Substitutions in a minibinder against a Flavobacteriales DUF4142 domain-containing protein

Target, a DUF4142 domain-containing protein from Flavobacteriales: MKLMLSLLAAFVMFFQSSDLEALRDSYAVANQSKENAKNFIEIADKKTSSDPVISGYKAAAKVLEAKVSTEGKRKSLVKTGATSLESLIKSNPNNTELRLIRLSVQENVPKIVGYHKNLKEDKEFVLSNYSKQNAALKSYIKKFAAQSKTMTAAEKATLK

Starting binder, 68 residues: SDDDENAPDAPTPAGKLRRRLRDLLNSIGFLMEFVEPFEDEEVSPEELAHRRRLLREEITEAIRAFLQ

Here is the predicted structure of the unmutated complex.
Amino acid sequence: MKLMLSLLAAFVMFFQSSDLEALRDSYAVANQSKENAKNFIEIADKKTSSDPVISGYKAAAKVLEAKVSTEGKRKSLVKTGATSLESLIKSNPNNTELRLIRLSVQENVPKIVGYHKNLKEDKEFVLSNYSKQNAALKSYIKKFAAQSKTMTAAEKATLK
Amino acid sequence: SDDDENAPDAPTPAGKLRRRLRDLLNSIGFLMEFVEPFEDEEVSPEELAHRRRLLREEITEAIRAFLQ
Repeated sequence: MKLMLSLLAAFVMFFQSSDLEALRDSYAVANQSKENAKNFIEIADKKTSSDPVISGYKAAAKVLEAKVSTEGKRKSLVKTGATSLESLIKSNPNNTELRLIRLSVQENVPKIVGYHKNLKEDKEFVLSNYSKQNAALKSYIKKFAAQSKTMTAAEKATLK
Repeated sequence: SDDDENAPDAPTPAGKLRRRLRDLLNSIGFLMEFVEPFEDEEVSPEELAHRRRLLREEITEAIRAFLQ
């Protein structure tokens, strides 16, 4: 009984981990080129899940889609993605990965988009909650921090 | 539709330059869309002037990055 439940729990955690790994790995480089953006968007589009973090990456993909879209759709794509991300964070206010996603989205949209209100707030949330996260998410936060425009060198150094 | 807009760029140096230029123009088009108000947004003359300043700054940055 006890061994069977432990194996089931490990099995479930393995499948969730592989979906998030694919999203994290592709999103980490998505803002570096149009090709990388398209790859992330494709991966995110294929995921269907009740996990609010997967929904958060799908919202980020919607915002990033504006970069690769034809004229006339860009404002609605950004509005849709930002609205979805705000709703997810409102429903899951203590989810550190959702705050990290919003921090990344807001760091990477042009100033004229006007979606930059939460940079300090989300940075502070991620830094304050870093030590509580599992090893995979800690590794991803360090990867994000290496390229973050919002985190200071001193703050980046605290991420062990 | 225009064949130049939809044709894949050649892997040659000239083709790669054409793709980079197309991507720059697409980025400028993206920035220009955000100067205009959203459908249901009221924008003051002051906010519009601010957006126009940001547009100029961000286009200048994009051109600078392209030239490097």

The site on the target is mostly helical. It combines a nonpolar surface (Ala66, Val78, Pro110, Ile112 and Val113) with many basic residues, including Lys34, Lys67, Arg74, Lys75, Lys79 and Lys111. The binder meets it with two helices and the loop between them.

All structures and binding outcomes here are computer predictions, not measurements. Each variant makes one substitution in the binder and is compared with the baseline, meaning the best design up to that point.

Variant 1. Leu54 to Asn, in helix 2, lowers predicted affinity. In the starting design the leucine rests against target Lys111 and Ile112, whereas the asparagine variant cannot be placed on the target with confidence. A polar amide is probably a poor partner for the isoleucine and the hydrocarbon part of the lysine, although without a reliable structure this remains an inference. Leu54 stays.

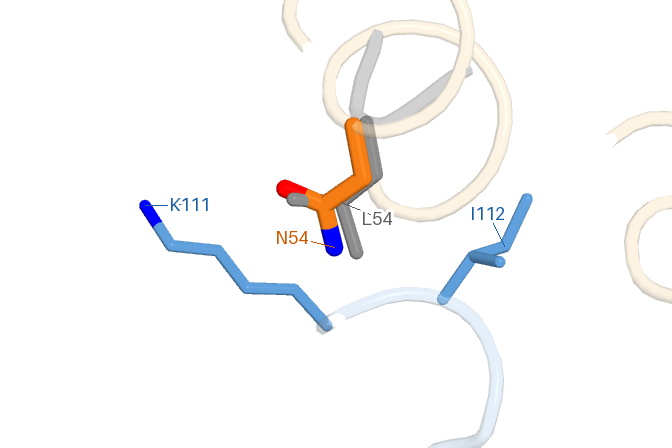
Binder Leu54 to Asn, with the old side chain in gray, the new one in orange, and target Lys111 and Ile112 in blue. Each close-up shows one of several predicted models, with close polar atoms joined by dashes; the text goes by what most predictions agree on, which may be fewer bonds.

Variant 2. Changing loop residue Glu36 to Asp leaves predicted affinity about the same. Both residues hydrogen bond to target Lys75 through their backbone, which may be why shortening the side chain matters little. Binder Phe30 also picks up a contact with target Lys67, to no evident benefit. The starting design remains the baseline.

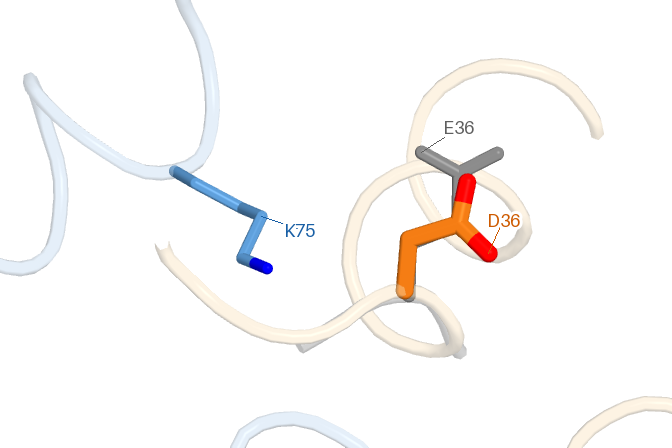
Binder Glu36 to Asp, shown with target Lys75.

Variant 3. With Ser27 to Tyr, in helix 1, predicted affinity is higher. The serine has no consistent partner on the target, while the larger tyrosine reaches Pro110. Aromatic rings often pack well against proline, which is a plausible source of the gain. Elsewhere, the backbone of binder Gly29 gains a hydrogen bond to target Arg74, and binder Phe30 meets target Lys67. Binder Glu33 and Phe34 stop packing against target Lys75 and Arg74, respectively. Tyr27 is carried forward.

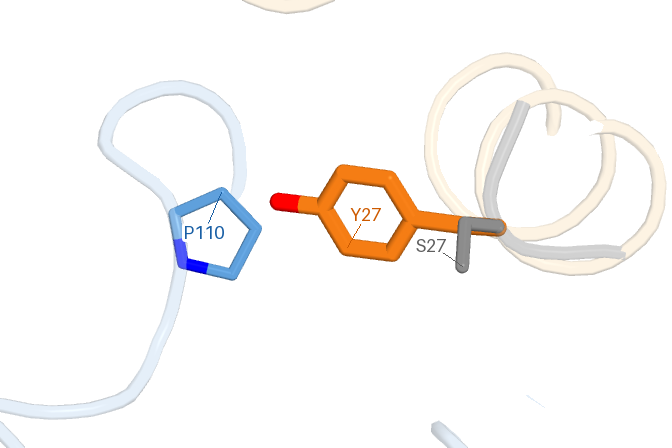
Binder Ser27 to Tyr, shown with target Pro110.

Variant 4. Arg19 to Tyr, in helix 1, makes little difference to predicted affinity. The arginine forms a salt bridge with target Glu35 in the starting design, but it has no persistent target contact in the current baseline, and the tyrosine finds none either. The position appears to be peripheral, and Arg19 is kept.

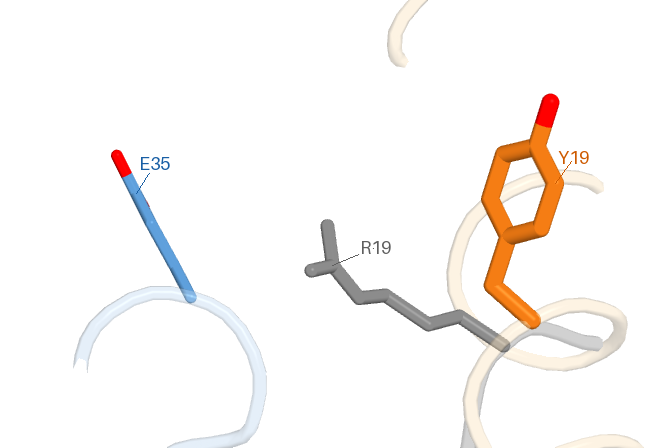
Close-up of binder Arg19 to Tyr and target Glu35.

Variant 5. Predicted affinity is much lower for Arg51 to Met, in helix 2. The baseline arginine lies near target Lys75, so removing its positive charge might be expected to relieve repulsion. Instead, the variant has no reliably modelled binding position. The contacts do not explain this result. The baseline retains Arg51.

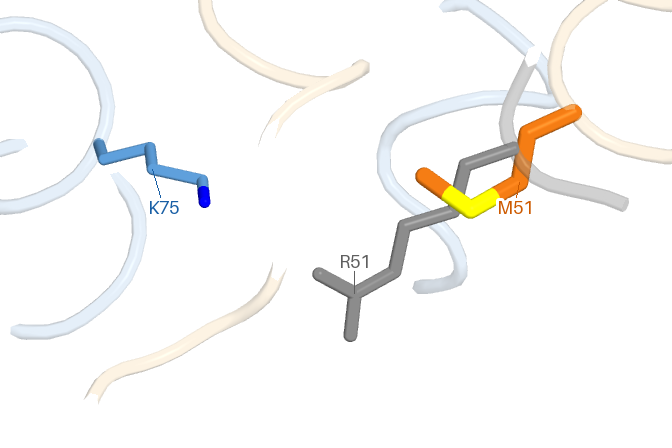
Binder Arg51 to Met, with Lys75 of the target.

Variant 6. Phe30 to Glu, in helix 1, gives a far lower predicted affinity. The phenylalanine ring sits among target Ala66, Lys67, Arg74, Val78 and Pro110, and with glutamate no dependable complex emerges. Despite the basic residues nearby, this spot seems to need nonpolar bulk: a carboxylate is costly to remove from water and cannot replace the ring's broad packing surface. Phe30 stays.

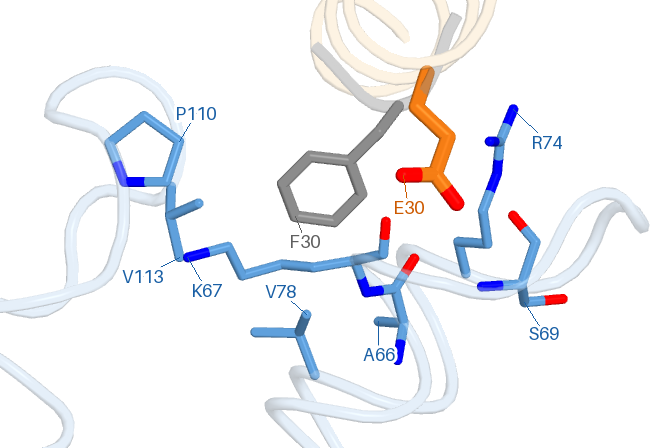
Binder Phe30 to Glu, overlaid on the earlier design's pose, with target Ala66, Lys67, Arg74, Val78 and Pro110 among the residues drawn.

Variant 7. Changing Phe38 to Asp, in the loop, raises predicted affinity. The phenylalanine lies against target Lys75 and Lys79, and the aspartate forms salt bridges with both. Pairing with their charged tips apparently suits this part of the site better than laying a ring alongside them, even though binder Asn26 loses its hydrogen bond to the backbone of target Lys67. Asp38 joins Tyr27 in the baseline.

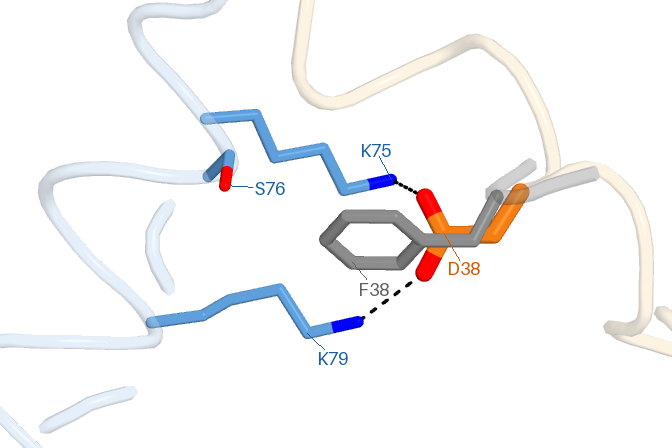
Binder Phe38 to Asp, shown with target Lys75, Ser76 and Lys79.

Variant 8. For Glu58 to Asp, in helix 2, predicted affinity is higher. The glutamate touches target Pro110 and hydrogen bonds to the backbone of Lys111. The aspartate keeps these interactions, adds packing against Lys111 and also bonds to the backbone of target Ile112. Its shorter reach probably places the carboxylate better for these backbone NH groups. Binder Glu57 gains a salt bridge with target Lys111, which may contribute, while binder Tyr27 loses contact with Pro110. Asp58 is carried forward.

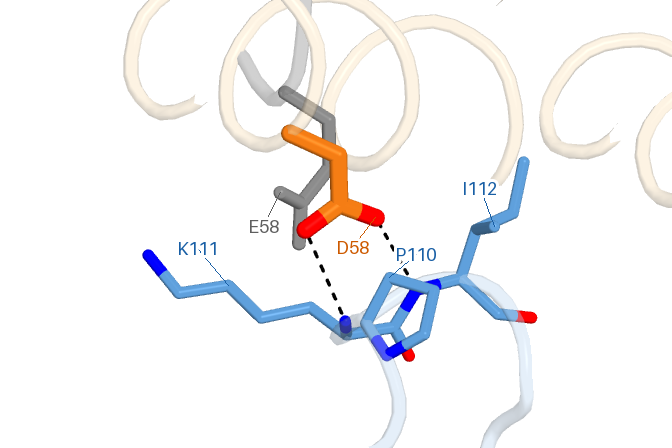
Binder Glu58 to Asp, with target Pro110, Lys111 and Ile112.

Variant 9. Asn26 to Asp, in helix 1, leaves predicted affinity essentially unchanged. Either side chain rests on target Thr70, and the hydrogen bond from the residue's backbone to target Arg74 persists. The added charge forms no salt bridge, suggesting that extra acidity is of little use without a well-placed partner. Asn26 is kept.

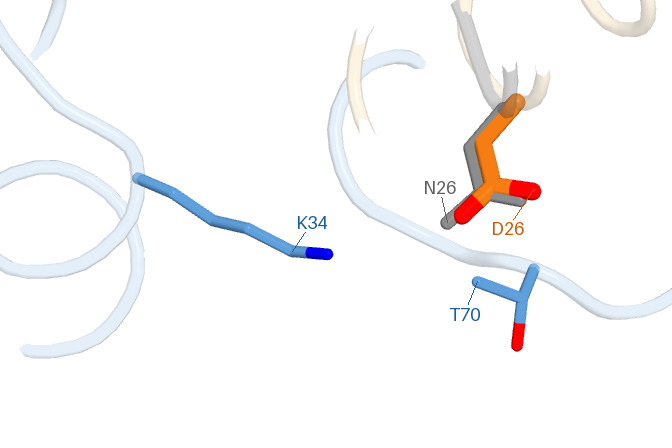
Close-up of binder Asn26 to Asp with target Lys34 and Thr70.

Variant 10. Glu33 to Tyr, in helix 1, sharply lowers predicted affinity. The glutamate forms a salt bridge with target Arg74 and hydrogen bonds to the backbone of Arg74 and Lys75. Tyrosine still lies against Arg74, and its own backbone bonds to Lys75, but the carboxylate's interactions are gone, which is the likely cause. Binder Asn26, Gly29 and Asp38 also lose their respective contacts with target Thr70, Arg74 and Lys79, although binder Tyr27 returns to Pro110. Glu33 stays.

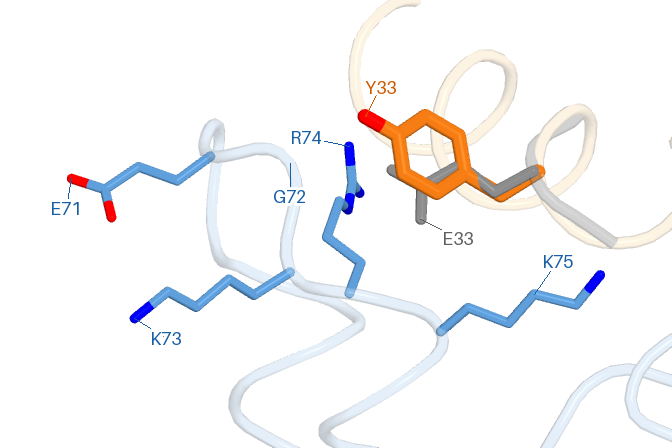
Binder Glu33 to Tyr, with the target segment from Glu71 to Lys75.

Variant 11. Predicted affinity holds roughly steady with Gly29 to Glu, in helix 1. The glycine backbone hydrogen bonds to target Arg74, whereas the glutamate only grazes that arginine and makes no salt bridge. Being near an opposite charge is apparently not enough. The baseline keeps Gly29.

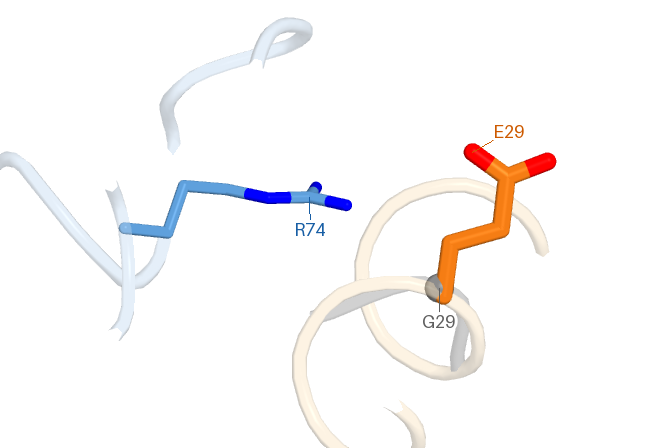
Binder Gly29 to Glu, shown with target Arg74.

Variant 12. Val35 to Tyr, at the end of helix 1, has no clear effect on predicted affinity. Both side chains make only glancing contact with target Ile112, so the added bulk seems to go unused. Binder Glu61 gains a salt bridge with target Lys111, while binder Glu36 loses its backbone hydrogen bond to target Lys75. The substitution is not carried forward.

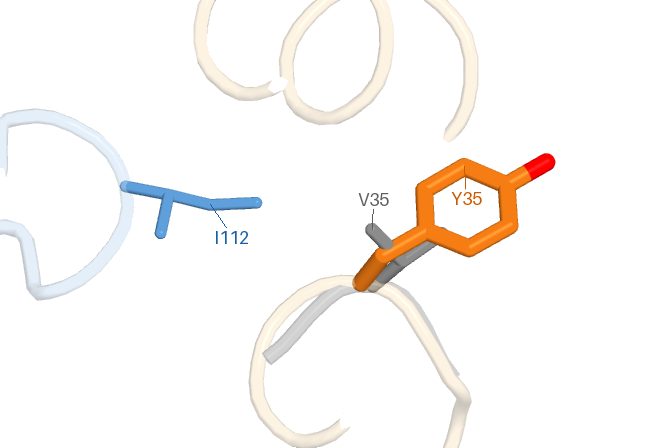
Close-up of binder Val35 to Tyr and target Ile112.

Variant 13. With Leu54 to Val, in helix 2, predicted affinity is about level with the baseline. Valine is smaller but still reaches target Lys111 and Ile112. Together with the asparagine result, this suggests that nonpolar character matters more here than exact size. Leu54 remains.

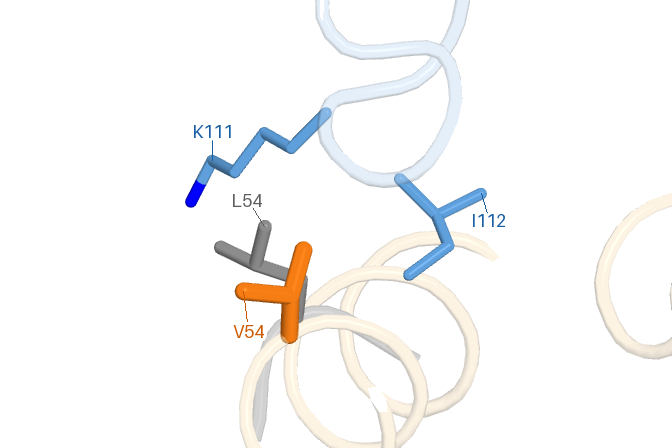
Binder Leu54 to Val, with target Lys111 and Ile112.

Variant 14. Predicted affinity is far lower after Asp58 to Tyr, in helix 2. Tyrosine retains contact with target Pro110 and a hydrogen bond to the Lys111 backbone, but loses the Lys111 packing and the bond to Ile112. Helix 1 contacts change too: among other shifts, binder Phe30 trades target Val78 for Val113, and binder Asn26 hydrogen bonds to target Lys67 instead of Arg74. The ring may be too large for this spot, disturbing how the whole binder sits. Asp58 stays.

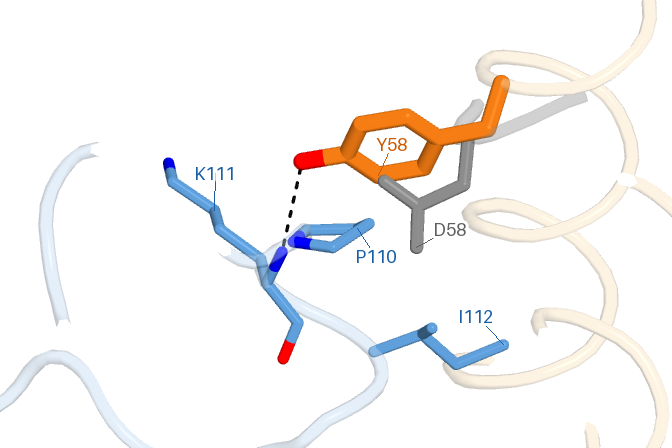
Binder Asp58 to Tyr, shown with target Pro110, Lys111 and Ile112.

Variant 15. Phe30 to Asp, in helix 1, results in lower predicted affinity. The aspartate forms a salt bridge with target Arg74 but gives up the ring's contacts with Ala66, Lys67, Val78 and Pro110. Binder Asp23 also parts from target Lys34, and binder Asn26 from target Thr70 and Arg74, while binder Tyr27 and Phe34 gain some packing. As with glutamate, charge seems unable to make up for the lost nonpolar surface. Phe30 is kept.

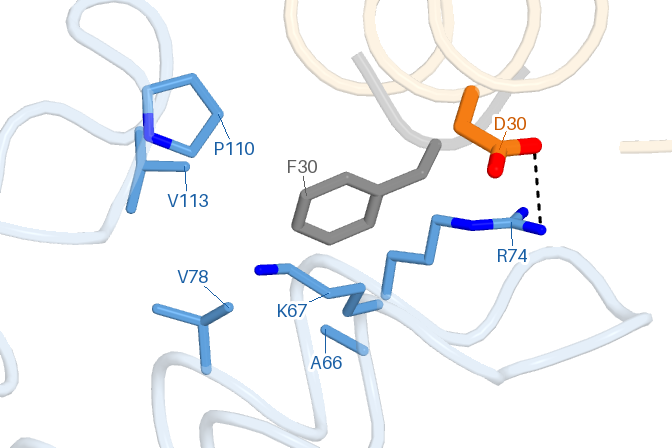
Binder Phe30 to Asp, with target Ala66, Lys67, Arg74, Val78, Pro110 and Val113.

Variant 16. Gly29 to Ala, in helix 1, hardly moves predicted affinity. The backbone hydrogen bond to target Arg74 gives way to a marginal contact with the same residue. Since glutamate behaves similarly, the position appears tolerant and that bond dispensable. The baseline is unchanged.

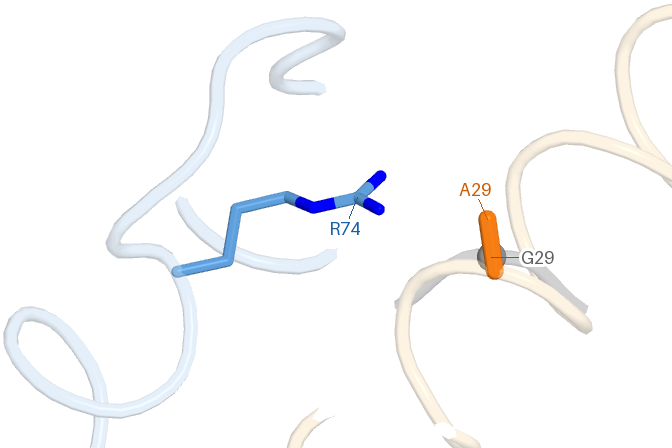
Close-up of binder Gly29 to Ala and target Arg74.

Variant 17. For Leu31 to Phe, in helix 1, predicted affinity is lower. Leucine contacts target Pro110, and phenylalanine extends to Ile112 as well. Binder Asn26, Tyr27 and Glu33 also gain contacts. However, Glu33 loses its hydrogen bond to the backbone of target Lys75, and binder Asp38 loses its salt bridge with target Lys79. The larger ring may add packing at the expense of more valuable polar interactions. Leu31 stays.

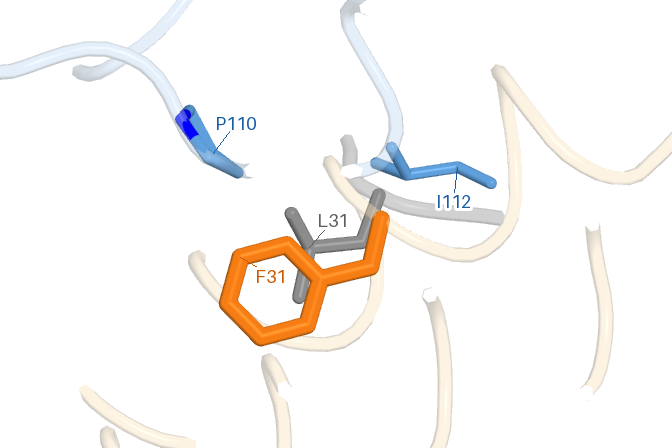
Binder Leu31 to Phe, shown with target Pro110 and Ile112.

The best design overall is variant 8, which combines Ser27 to Tyr, Phe38 to Asp and Glu58 to Asp. Its predicted affinity is much higher than that of the starting design, and its interface is modelled with confidence.

Final binder: SDDDENAPDAPTPAGKLRRRLRDLLNYIGFLMEFVEPDEDEEVSPEELAHRRRLLREDITEAIRAFLQ

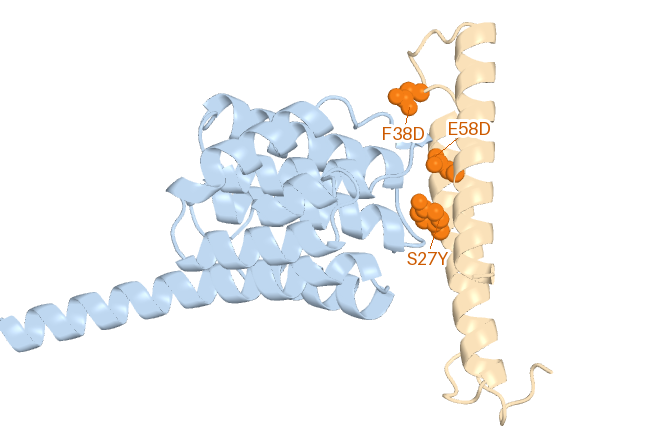
The whole final complex, with the target in pale blue, the binder in pale orange, and side chains that differ from the start as orange spheres.

Against this target, the predictions favor a nonpolar core with precisely placed acids around it. The core is built on binder Phe30, which spans target Ala66, Val78 and Pro110 and is poorly replaced by either acid. Binder Phe34 lies against target Val78, Ile112 and Val113, though no variant tests it. Leucine is preferred to phenylalanine at binder position 31, and position 54 accepts leucine or valine but fares worse with asparagine. Tyrosine is favored over serine at position 27, although its contact with target Pro110 does not persist in the final design.

The favored acids each have a specific partner: binder Glu33 with target Arg74 and the adjoining backbone, binder Asp38 with target Lys75 and Lys79, and the short binder Asp58 with the backbone of target Lys111 and Ile112. The substitutions tried at binder positions 19, 26, 29, 35 and 36 change little. The predictions argue most strongly against tyrosine at binder position 33 or 58, glutamate at position 30, and methionine in place of Arg51, whose importance is not apparent from its contacts.